The surface we want to look at lies on a polyhydroxyalkanoic acid synthase from Pseudomonadota, where a helix runs beside several strands and their loops, mixing exposed hydrophobic side chains with charged ones. A 76-residue minibinder covers it with two helices. Every structure and binding outcome here comes from computation, with nothing measured.

Here is the target: MSTEPDQPIDTLVLGDEYDDALRSALWRVLLEMDMELLDRTWGVGGSQEVETMRLRVAGELVTVESETYMGLSIAGPSGLVERIALAVRQVLGVGSPE

And here is the starting binder: NYSIEEKIAVLNEFMEFRKSFRKQFEALEELKEEVEESGEDSEEAIEIIEELMEELIEAGQERFEELNELADAVFN

Backbone model:
């Protein structure tokens, strides 16, 4: 029986950083998963704006990042971020490509 | 004890802030590009625009902190 170490940290880009429907769906999914909002930062580097929100979800650290021209992303344990991304797609009615 | 909808409304304030900031910052970037393309010796004008960009960023930081205080009240 093999045991897995802690899951690797993955980053998934969910879509456009200014997409209201996407962002609202993400927050609804996370709030329904009882997220704890730990920290919020915002800054500008060159022509790009970055907003970062750090959360605790299911006991794990999840980072939601929105960066101009780079998109809206989530980062955290790979299984967890995949679950979140799937739930977001289901809220939006976007079918799995597979 | 705030509802999911009330929490989403607070998070949407962050998005509205970012949209407003982006609109203003892009306007300054476009102005800077127009000045650079004029072909004039434009160093002073560019410096003024960059100072305005820095002031806009600083004002954005202050507004963001106000939104953080609102979020602290709603999310604990």
């Amino acid at each position: 029986m093999s045991t897995e170490p802690d899951q690797p940290i993955d980053t998934l880009v969910l879509g456009d950083e200014y997409d209201d429907a996407l962002r609202s769906a993400l927050w609804r999914v996370l709030l329904e998963m009882d997220m704890e909002l730990l920290d919020r930062t915002w800054g500008v580097g060159g022509s790009q704006e970055v907003e970062t929100m750090r959360l605790r979800v299911a006991g794990e650290l999840v980072t939601v990042e929105s960066e101009t021209y780079m998109g809206l992303s989530i980062a955290g344990p790979s299984g967890l971020v995949e679950r979140i991304a799937l739930a977001v797609r289901q809220v939006l009615g976007v079918g799995s490509p597979e | 004890n705030y509802s999911i909808e009330e929490k989403i409304a607070v998070l949407n304030e962050f998005m509205e802030f970012r949209k407003s900031f982006r609109k203003q910052f892009e306007a300054l970037e476009e102005l800077k590009e127009e000045v650079e393309e004029s072909g004039e010796d434009s160093e002073e004008a560019i410096e003024i625009i960059e100072e305005l960009m820095e002031e806009l960023i600083e004002a954005g930081q202050e507004r963001f902190e106000e939104l953080n205080e609102l979020a602290d009240a709603v999310f604990n």

The binder's first helix reaches from target L31 and W27, past M53, to W42 and V44. Its second returns along V44, W42 and R40 to L37. Each variant mutates the running best, initially this starting binder, and is compared with it.

## Variant 1: positions 21 and 75

We begin with F21->V and F75->Q, a pair predicted to be deleterious. In the first helix, F21 covers target W42 and V44, while valine reaches only W42. In the second, F75 rests on target M35 and L37, which glutamine merely grazes. Either loss of hydrophobic cover could be responsible.

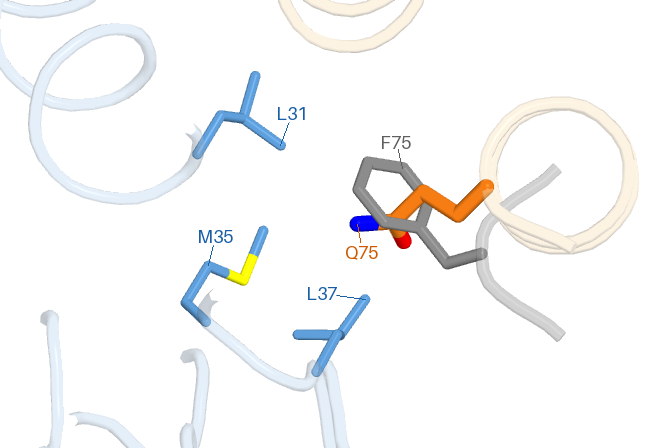
F75->Q beside target L31, M35 and L37, with the old side chain gray, the new one orange and the target's residues blue. Throughout, dashed lines are the polar contacts of just the one model drawn; the text goes by what most predictions agree on, which may be fewer bonds.

## Variant 2: position 11

With L11->R, predicted binding is much weaker. Leucine lies against target W27 and M53. Arginine keeps W27 and hydrogen-bonds to the backbone of target S24, but leaves M53, and binder I4 and I8 lose target L31. A long, charged side chain probably disrupts this hydrophobic patch.

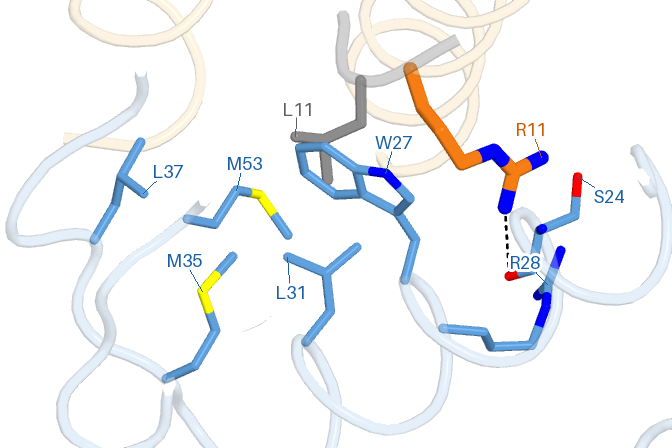
L11->R with target S24, W27, L31 and M53.

## Variant 3: positions 57 and 72

Together, I57->M and D72->E, both in the second helix, are predicted to be deleterious. I57 touches target V44 and D72 forms a salt bridge with target R40. Neither replacement holds a steady contact, so we cannot assign the blame.

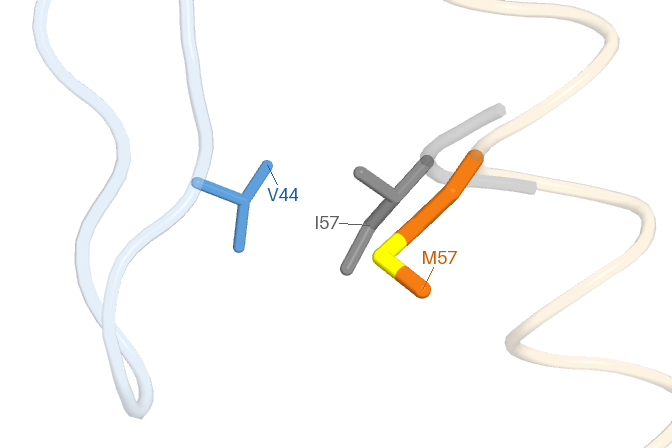
I57->M near target V44.

## Variant 4: positions 19 and 72

Pair K19->N with D72->E, and the predicted effect is neutral. Asparagine gives up the lysine's salt bridge to target D20, apparently at little cost. This time E72 keeps the bridge to target R40, which casts some suspicion on I57->M in the previous variant. We keep the starting binder.

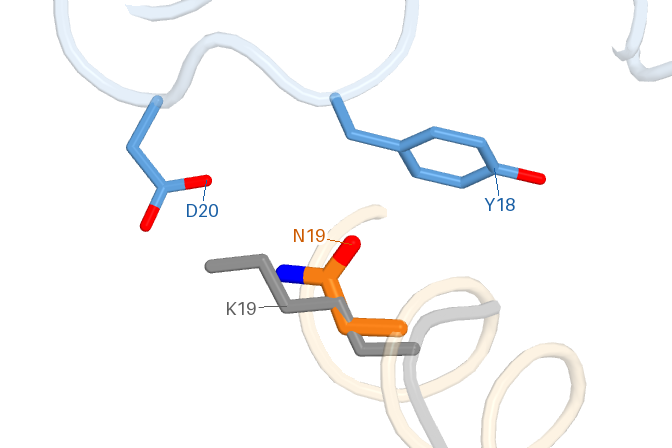
K19->N beside target Y18 and D20.

## Variant 5: position 18

R18->L is predicted to be beneficial. The arginine looks well connected: it lies against target Y18 and W42, forms salt bridges with E49 and E51, and hydrogen-bonds to S66. But it also sits near the positive target R23. Leucine simply nestles against E49 and E51, and binder F21 now reaches E49 too. Plausibly, relief from repulsion and from the cost of burying a charge outweighs the lost bridges. This becomes the running best.

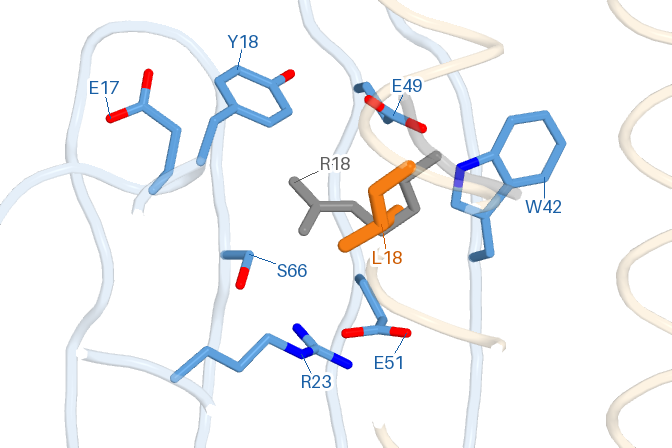
R18->L among target Y18, R23, W42, E49, E51 and S66.

## Variant 6: position 72

D72->N is predicted to be neutral. The salt bridge to target R40 becomes a hydrogen bond, suggesting that an uncharged polar partner suffices here. D72 stays.

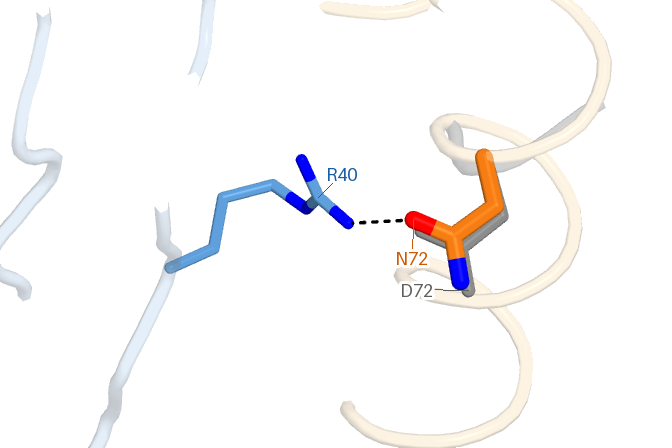
D72->N beside target R40.

## Variant 7: position 68

For N68->Q, the prediction is strongly deleterious. In the second helix, asparagine lies against target R40 and hydrogen-bonds to it. Glutamine, one carbon longer, bonds to the R40 backbone but loses that snug contact, while binder L11 and F14 slip off target M53. The extra length may shift how the helices sit.

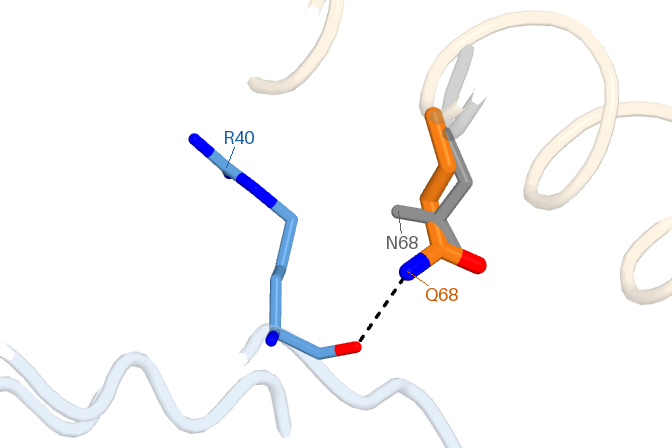
N68->Q beside target R40.

## Variant 8: position 64

F64->L makes predicted binding much weaker. The phenylalanine spans target R40, T41 and W42. Leucine loses T41, and binder A71 and D72 let go of R40. A broad, flat ring seems to suit this strand better than a smaller, branched side chain.

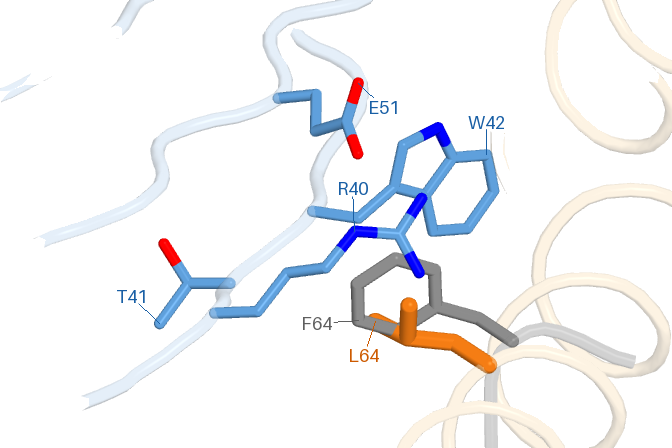
F64->L against target R40, T41, W42 and E51.

## Variant 9: positions 29 and 33

The combination of E29->L and E33->A is predicted to be neutral. Leucine still touches target S47, in a loop, but lacks the glutamate's hydrogen bond to it. Binder position 33 has no lasting target contact before or after. This end of the first helix appears tolerant, and neither mutation is kept.

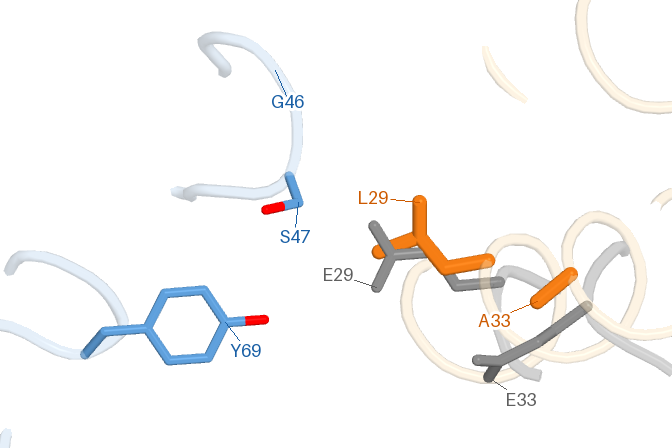
E29->L and E33->A near target G46, S47 and Y69.

## Variant 10: positions 68 and 71

Next come N68->D and A71->K, and predicted binding is far weaker. Both original residues touch target R40. Aspartate hardly reaches it despite the attractive charge, lysine contacts target L37 instead, and binder D72 loses its salt bridge. The fit around R40 seems disturbed, though either mutation could be the cause.

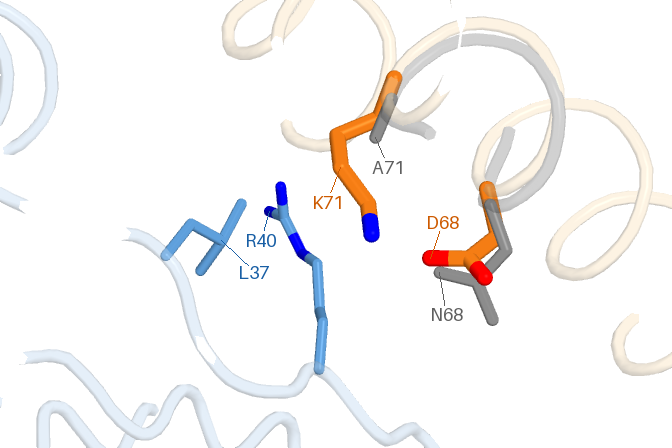
N68->D and A71->K beside target L37 and R40.

## Variant 11: position 57

I57->F is predicted to be deleterious. The ring keeps the isoleucine's contact with target V44 and adds W42, but binder Q61 stops resting on W42. The added bulk may simply displace a useful neighbor.

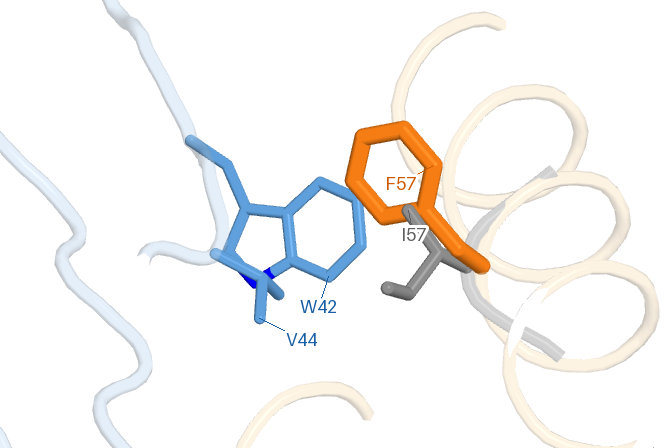
I57->F against target W42 and V44.

## Variant 12: position 18

Predicted binding is weaker with L18->I. Isoleucine touches target E49 and E51, as leucine does, and adds target Y18, so the contacts do not explain the decline. Branching close to the backbone may fit this helical position less well.

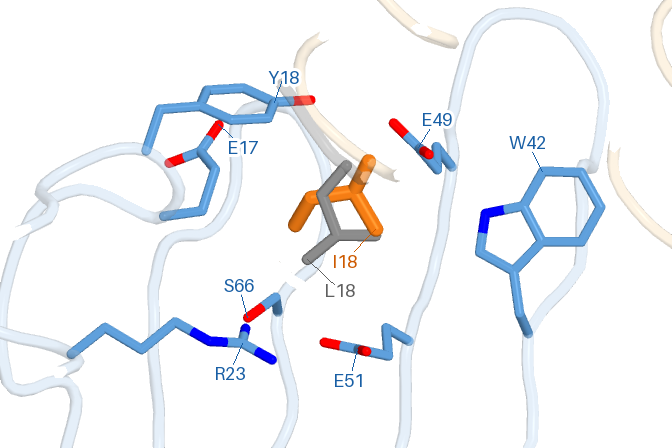
L18->I among target Y18, E49 and E51.

## Variant 13: position 14

F14->M is predicted to be strongly deleterious. From the first helix, phenylalanine reaches both target R40 and M53. Methionine retains only R40, and the bridge from binder D72 to R40 disappears. A flexible chain is probably a poor substitute for the rigid ring.

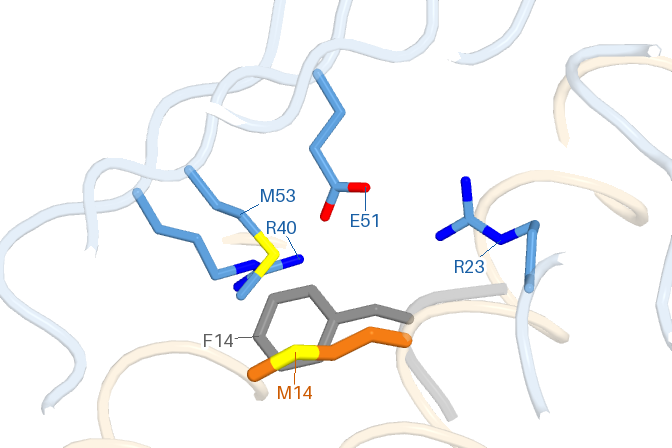
F14->M near target R23, R40, E51 and M53.

## Variant 14: positions 14 and 22

With F14->I and R22->L, predicted binding is much weaker. Isoleucine, like methionine, misses target M53. At binder position 22, leucine stays against target Y18 and T68 and gains E49, but forfeits the arginine's hydrogen bonds to target Y69 and the S47 backbone. Losing the ring is a plausible cause, although R22->L may contribute.

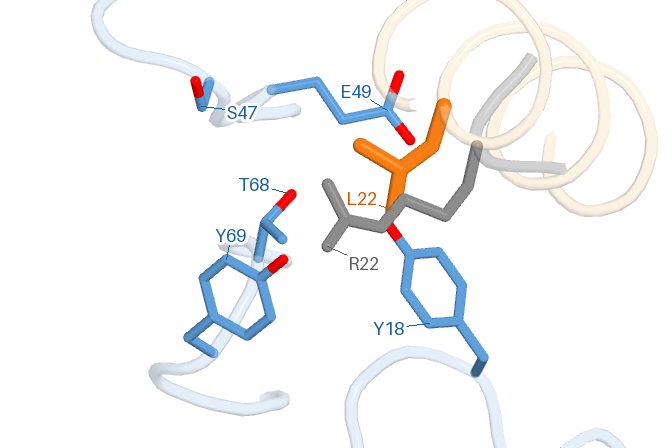
R22->L among target Y18, S47, E49, T68 and Y69.

## Variant 15: positions 14 and 64

F14->Y with F64->Y is predicted to be beneficial. Both positions keep a ring and gain a hydroxyl. Y14 holds target M53, though it leaves R40. Y64 preserves the contacts with target R40, T41 and W42, and now also touches and hydrogen-bonds to E51. That bond is an appealing explanation, but neither mutation is tested alone. Both enter the running best.

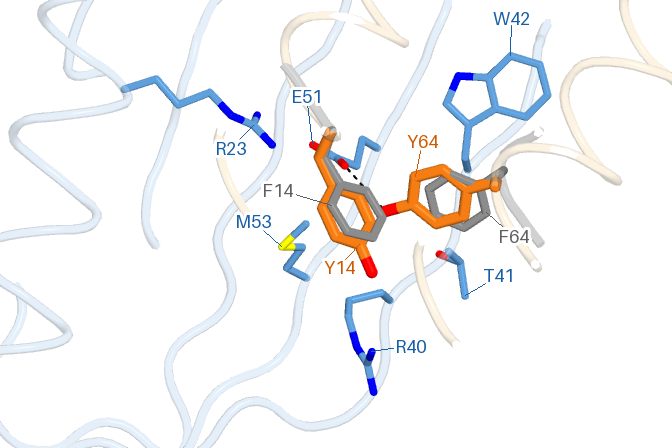
F14->Y and F64->Y with target R40, T41, W42, E51 and M53.

## Variant 16: position 29

On its own, E29->L is predicted to be neutral. Again the hydrogen bond to target S47 goes, while leucine and binder F25 lean on that serine, perhaps compensating. E29 stays.

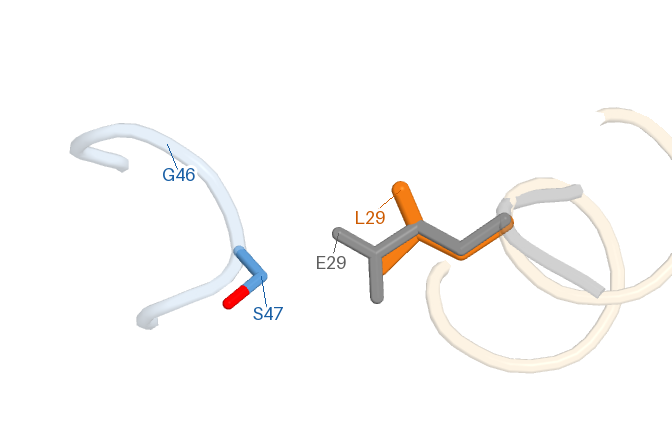
E29->L beside target G46 and S47.

## Variant 17: position 26

E26->D leaves predicted binding about the same. Neither acid holds a steady target contact from this first-helix position, so shortening it presumably matters little. The running best is unchanged.

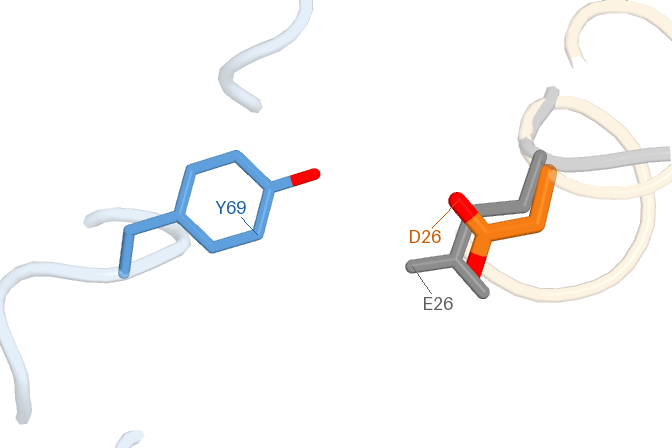
E26->D near target Y69.

## The design as a whole

The best design is variant 15, carrying F14->Y, R18->L and F64->Y. Its predicted binding is much stronger than that of the starting binder, and its interface is modelled with confidence.

Its sequence is: NYSIEEKIAVLNEYMEFLKSFRKQFEALEELKEEVEESGEDSEEAIEIIEELMEELIEAGQERYEELNELADAVFN

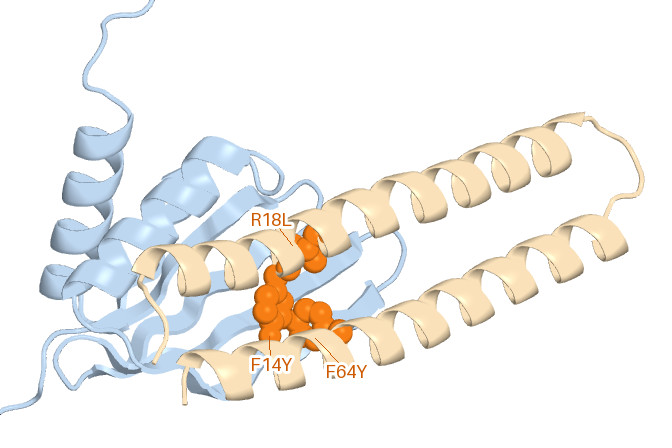
The final complex, with the target pale blue, the binder pale orange and the side chains that differ from the start as orange spheres.

So what does this target want? The predictions favor aromatic rings at binder positions 14 and 64, over target M53 and the strand from R40 to W42, with paired tyrosines the best combination tried. They favor leucine at 18, against target E49 and E51, and asparagine at 68, beside target R40. They also support keeping L11 on target W27 and I57 on target V44. The evidence for F21 and F75 is less direct, because they change together.

Binder positions 19, 26, 29, 33 and 72 appear more forgiving. What the predictions disfavor is arginine at 11 or 18, smaller non-aromatic side chains at 14 or 64, isoleucine at 18, and extra length or bulk at 68 or 57. On this surface, a close fit seems to count for more than a salt bridge.